A leucine on a surface loop, just past the end of a helix, is the landmark of this site on a DUF3168 domain-containing protein from Paracoccus. The helix offers mostly small side chains, and the loop offers backbone groups for hydrogen bonding. The binder is a 116-residue nanobody.

Target sequence: MAHYRSTFRAAVRGALSADPHFLGVDVLKIWPGSIDDTALPVIGVLTPQEPSQRDSQTSVTRLTLLQVALRRKGGEGIEDQLDEDSHRIEAQVLTALRSPEVAVTLEDTSIVSHSQSRAYVGTLVMSFRVQTWQPEPTLS

Starting nanobody: EVQLVESGGGQVETGGSLRLSCQASGSLDSINVVAWFRQRPGKEREFVATISLDFDYLTYGSSVKGRFTISRDNAKSTVYLQMNSLKPEDTAVYYCYAKVKKVESWGQGTQVTVSS

Computed backbone of the complex, before any changes:
Amino acid sequence: MAHYRSTFRAAVRGALSADPHFLGVDVLKIWPGSIDDTALPVIGVLTPQEPSQRDSQTSVTRLTLLQVALRRKGGEGIEDQLDEDSHRIEAQVLTALRSPEVAVTLEDTSIVSHSQSRAYVGTLVMSFRVQTWQPEPTLS
Amino acid sequence: EVQLVESGGGQVETGGSLRLSCQASGSLDSINVVAWFRQRPGKEREFVATISLDFDYLTYGSSVKGRFTISRDNAKSTVYLQMNSLKPEDTAVYYCYAKVKKVESWGQGTQVTVSS
């Protein structure tokens, strides 16, 4: 059985990769440290942080940070395109992850764009809080 | 670039079924996404169905959901579109699409005609 964070990442990657809005976008398995312009556009899904708090003697509240990062080149309309991307990403993440046992909210949307030579490069990072309640792990 | 060959088009009566095939040149393991699009007479090309081969995930257009099924056979390097309960508005040229990283490939199209 896959770890629950691996399950979150897989579900979101699957949903995004099959969304016709993102067919021209490469959904990466691992977000690399640097990305060549020729590899754009790309999407990555990460779970880099997880605050946790014990909520009973045998249960832990897990507050998984799930981030979706998208990077693309475009023209003068790059910011409007990233807004449209953010709308689709939000809908896909909420749909893919929400259940009676999994609470999901969008906490932050960060958009940065800059010109590079004759094109604009935009980076969108969306940060979701995925709240679950897990039993404390045991070794037996 | 991947070569794509569609087959299985033809004429069928309303309520009938057809199975379209899209055979790729090479292993499906090297392909990220396969999709079907269609172009109805006088209309723009529209999305029909997608299979993400990387993540084993499926998506359907709203007008075909519940009637069409996309699937694959890795041994034959083929993706299928099973079309059931066909309607006259499904009449179109159906195109197979594949993506390897950022390289997009299209098939030549296969005609599907649904008569009343």

Every structure and binding effect here is a computed estimate that only experiments could confirm. Numbering is sequential along each chain, with no antibody scheme applied.

At the start, the nanobody's CDR2 lies along target R13 to A18. Its framework residues F47 and F37 meet the target's P20 and L23 (the landmark leucine), respectively, and CDR3 reaches both L23 and the target's T38 to L40. Each variant is compared with the parent sequence, the best design so far. All mutations are in the nanobody.

## Y57D

With Y57D in CDR2, the nanobody is predicted to bind worse. The tyrosine rests against target G14, A15 and A18, whereas the aspartate variant has no reliable docked position. This patch offers a carboxylate nothing to pair with, so shedding its water is probably costly.

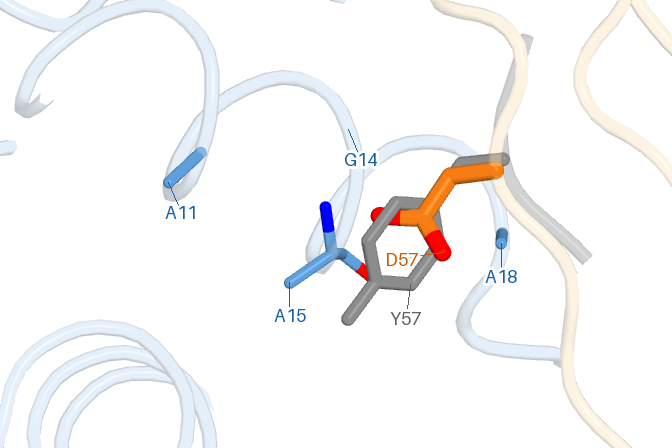
Y57D near target G14, A15 and A18, with the old side chain gray, the new one orange and target residues blue. Only one of the repeated predictions is pictured each time, with dashes for its possible hydrogen bonds; the text follows the consensus of the predictions, so the two can differ.

## F55L and Y57L

Combining F55L and Y57L gives a variant predicted to bind far more weakly. Its placement is uncertain, and it lacks both CDR2 rings that cover the helix. F55 normally spans target R13, G14, S17 and V27, a surface that plausibly suits a flat ring, but either mutation could be responsible.

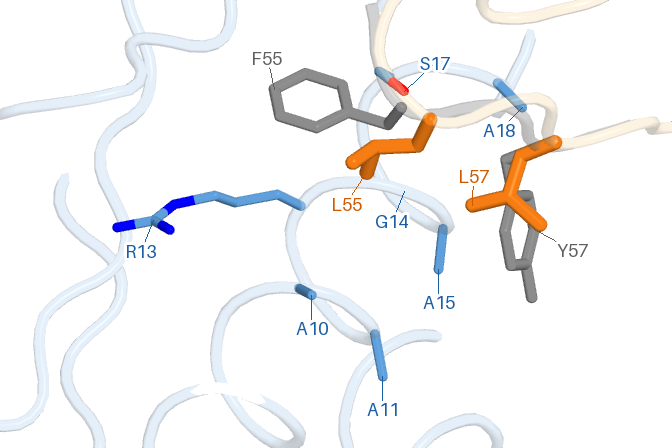
F55L and Y57L laid onto the parent's pose, beside target R13, G14, S17 and A18.

## T50Y

The CDR2 mutation T50Y is predicted to bind much worse. Threonine sits against target A18, and with tyrosine no convincing complex emerges. The ring is probably too bulky for this space.

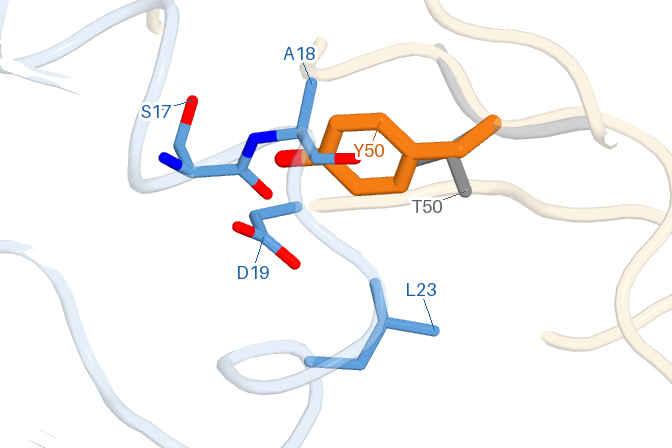
T50Y laid onto the parent's pose, near target S17, A18 and L23.

## V33G

V33G, in CDR1, is predicted to bind far more weakly. Valine only grazes target S17 and L23, so its contacts hardly explain why the variant has no dependable pose. Glycine may loosen the loop or leave a gap beneath neighboring side chains.

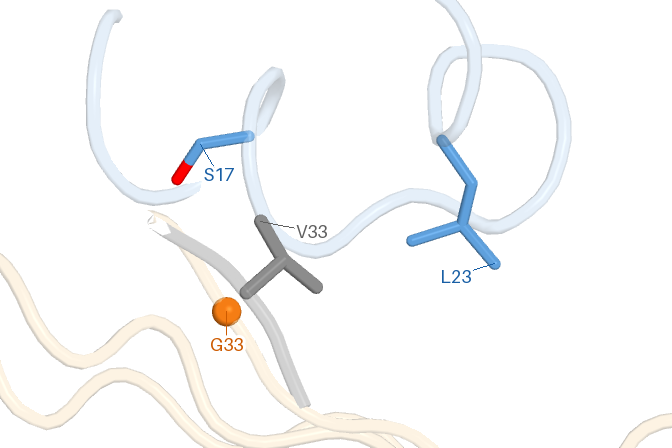
V33G laid onto the parent's pose, near target S17 and L23.

## K102R

K102R in CDR3 leaves predicted binding about the same. Lysine hydrogen-bonds to the backbone of target T38 and L40 and leans on A39; arginine keeps all but the L40 bond. Either long, positive side chain seems adequate, and the parent keeps its lysine.

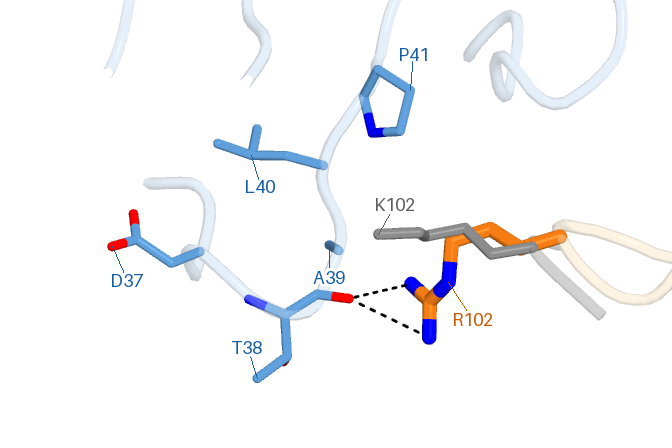
K102R beside target T38, A39 and L40.

## F55L and E104D

When F55L is paired with E104D in CDR3, the variant is predicted to bind much worse. It cannot be placed reliably. E104 only brushes target G24, so suspicion falls on losing F55's broad contact with the helix, although F55L is not tested alone.

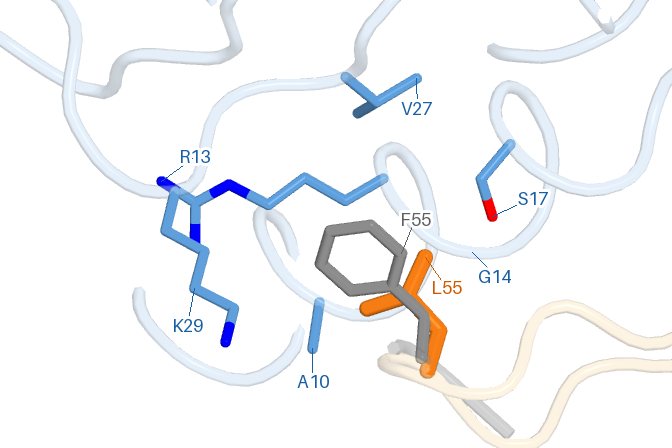
F55L laid onto the parent's pose, near target R13, G14, S17 and V27.

## L58F

For L58F in CDR2, the prediction is essentially unchanged binding. Neither side chain makes lasting contact with the target, which probably explains why extra bulk is tolerated. The starting sequence remains the parent.

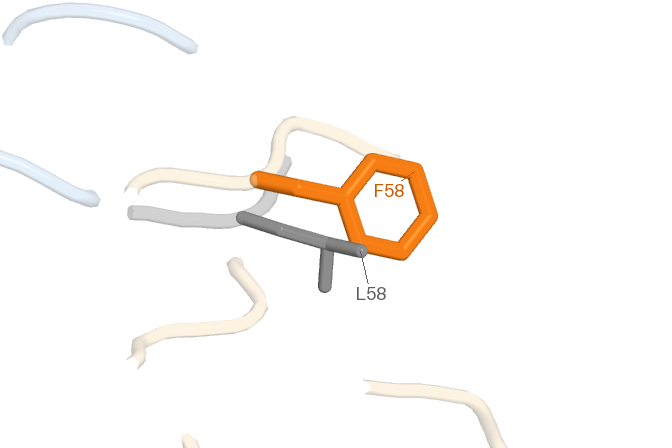
L58F, with no target residue close enough to be drawn.

## T50I

T50I is predicted to bind far more tightly. Threonine reaches only target A18, while isoleucine also touches P20 and L23. Replacing a hydroxyl with a somewhat longer hydrocarbon branch appears to fill the nonpolar space between helix and loop, without the bulk of tyrosine. T50I enters the parent sequence.

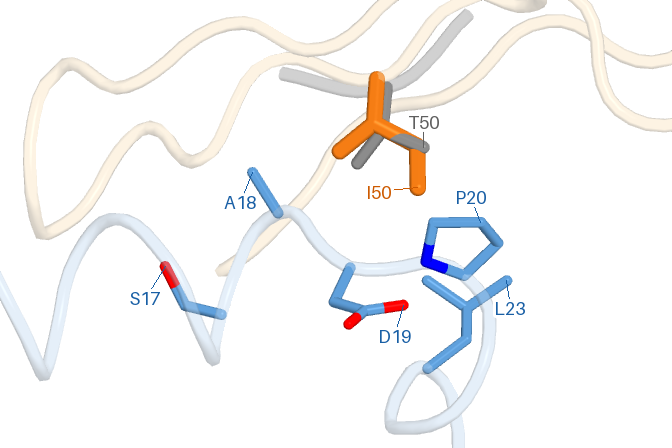
T50I among target A18, P20 and L23.

## S52I and D54Y

Together, the CDR2 mutations S52I and D54Y are predicted to bind far worse. In the parent, S52 hydrogen-bonds to target S17, and D54 lightly touches target K29. The variant finds no trustworthy pose. Isoleucine cannot make that hydrogen bond, and tyrosine swaps a negative charge near the lysine for bulk; either could hurt.

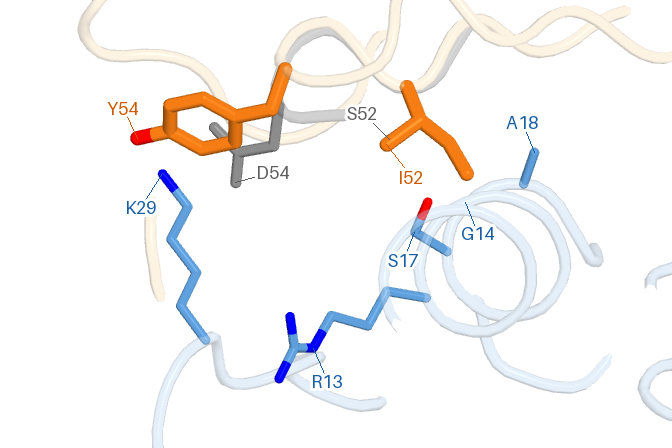
S52I and D54Y laid onto the parent's pose, near target S17 and K29.

## I50A and L58T

A variant carrying I50A and L58T is predicted to bind more weakly. Alanine keeps target A18 but loses P20 and L23, and position 58 gives up a faint touch on A18. Nearby, S52 and Y57 lose packing against the helix, while V33 gains some at target S17. The emptied space at position 50 is the likelier cause, though the mutations are not separated.

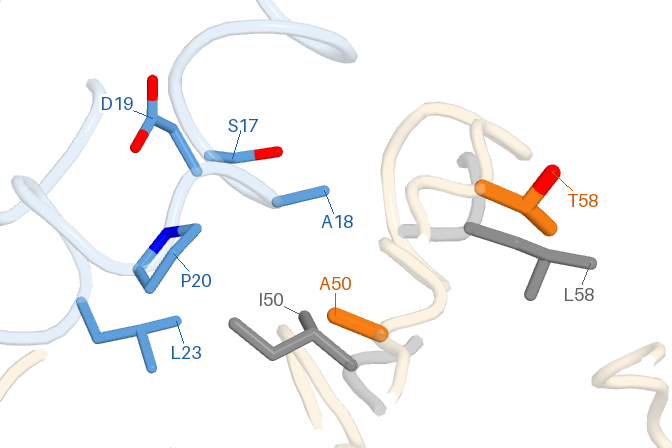
I50A and L58T near target A18, P20 and L23.

## Y57A

Y57A is predicted to bind better. Alanine retains target G14 but gives up A15 and A18; elsewhere, D54 settles against target K29 and I50 slips off P20. These contacts do not readily explain the gain. Perhaps a small, neutral residue lets CDR2 sit more comfortably, without the charge that aspartate brings. The parent sequence now carries T50I and Y57A.

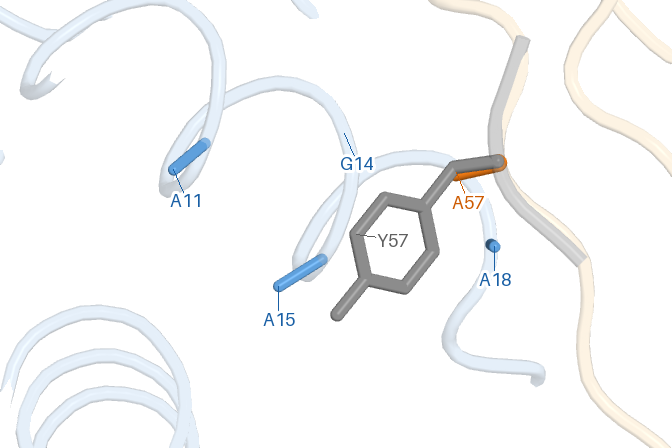
Y57A beside target G14, A15 and A18.

## Y97F and K99R

With Y97F and K99R in CDR3, the design is predicted to bind much more tightly. Phenylalanine keeps tyrosine's contact with target L23. Arginine preserves lysine's hydrogen bonds to the backbone of target L23 and V25, and adds contact with G24 and a salt bridge to D26. V33 also closes against L23, although K102 loses its bond to target L40 and D54 comes near the like-charged target D26.

Arginine's broad, charged tip can serve backbone and carboxylate at once, making it an attractive explanation, but removing a hydroxyl near the leucine may help too. Both mutations are carried forward.

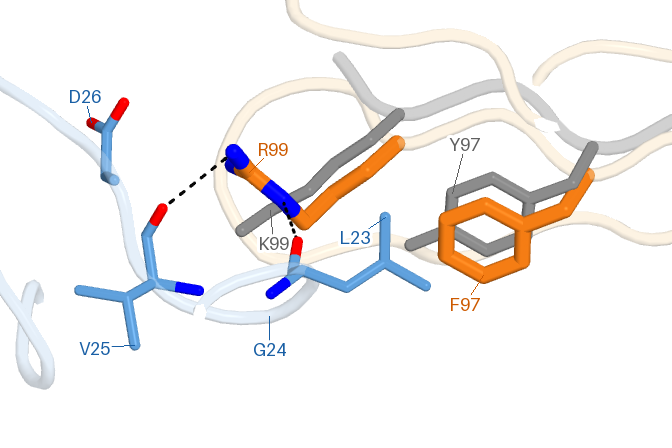
Y97F and K99R beside target L23, G24, V25 and D26.

## I50F and L58I

The pair I50F and L58I is predicted to bind far more weakly. No reliable complex shows what replaces I50's fit against target A18, P20 and L23. Position 58 scarcely meets the target and tolerated phenylalanine earlier, so a ring crowding position 50, as suspected for tyrosine, is the likelier problem.

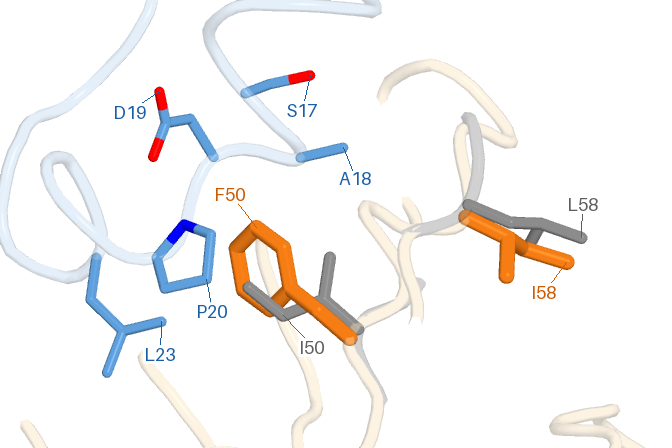
I50F and L58I near target A18, P20 and L23.

## R99I

R99I is predicted to bind much worse. Isoleucine touches target L23 but forfeits the backbone hydrogen bonds, the G24 contact and the D26 salt bridge. V33 also leaves target L23, and D54 moves away from target D26 and K29. Even beside a leucine, this position appears to need a positive hydrogen-bond donor.

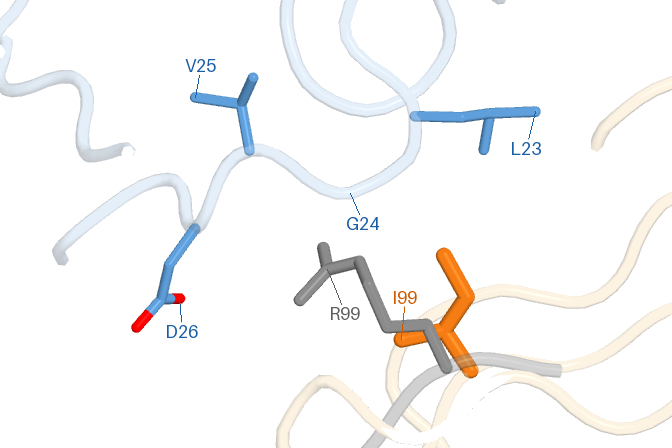
R99I beside target L23, G24, V25 and D26.

## I50V

I50V makes little difference to predicted binding. Valine still meets target A18 and L23, though it misses P20, and V33 loses its L23 contact. A branched, nonpolar side chain reaching both helix and leucine seems sufficient. Isoleucine stays in the parent.

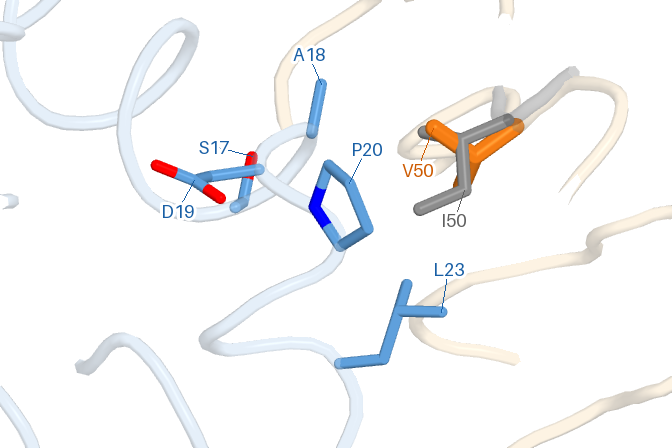
I50V among target A18, P20 and L23.

## F55K and F97R

Introducing F55K and F97R yields a variant predicted to bind far worse. Its position on the target is unresolved. In the parent, F55 covers target R13, G14, S17, V27 and K29, and F97 lies against L23. Lysine may be repelled by R13 and K29, while arginine brings charge to a nonpolar contact; their separate effects are unknown.

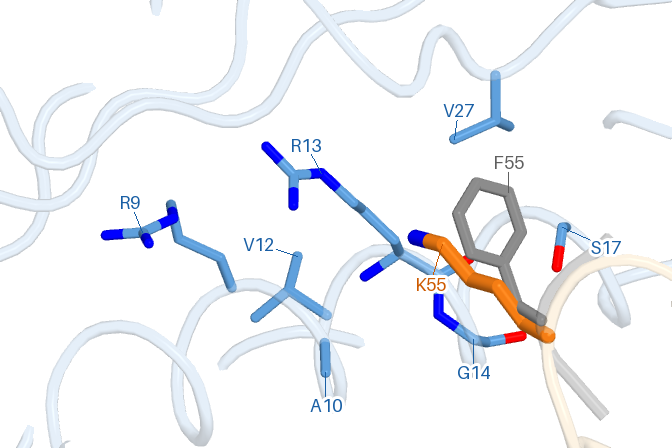
F55K laid onto the parent's pose, near target R13, G14, S17 and V27.

## The resulting design

The best design carries T50I, Y57A, Y97F and K99R. It is predicted to bind far more tightly than the starting nanobody, with a confidently modelled interface.

Final nanobody: EVQLVESGGGQVETGGSLRLSCQASGSLDSINVVAWFRQRPGKEREFVAIISLDFDALTYGSSVKGRFTISRDNAKSTVYLQMNSLKPEDTAVYYCFARVKKVESWGQGTQVTVSS

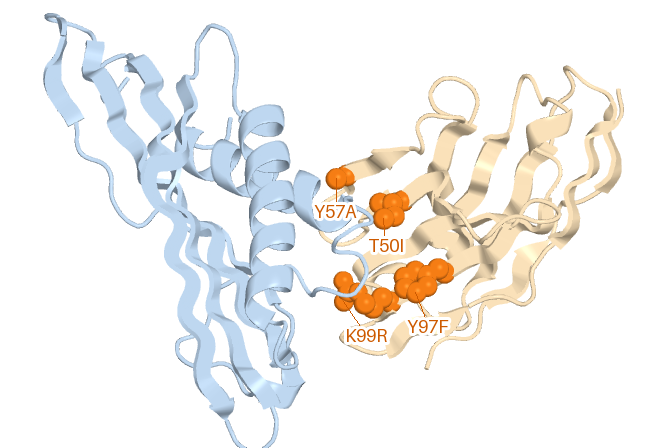
The whole final complex, with the target pale blue, the nanobody pale orange and the side chains that differ from the start as orange spheres.

## What the predictions favor

The predictions favor a nonpolar enclosure around target L23, formed by nanobody V33, F37, I50 and F97, with F47 against target P20. Position 50 does best with isoleucine or valine. At position 99, they favor a long, positive donor that bonds to the target's loop backbone, with arginine also reaching D26. Lysine or arginine serves at 102, near target A39.

Along the helix, the favored arrangement keeps F55 over target R13 to S17, S52 hydrogen-bonded to S17 and a small, neutral residue at 57. The evidence for F55 and S52 comes from paired mutations only. Position 58 appears more forgiving.

The predictions argue against rings at 50, glycine at 33, aspartate at 57 and a purely nonpolar side chain at 99. Less certainly, they also discourage alanine at 50 and positive charge in place of the rings at 55 and 97.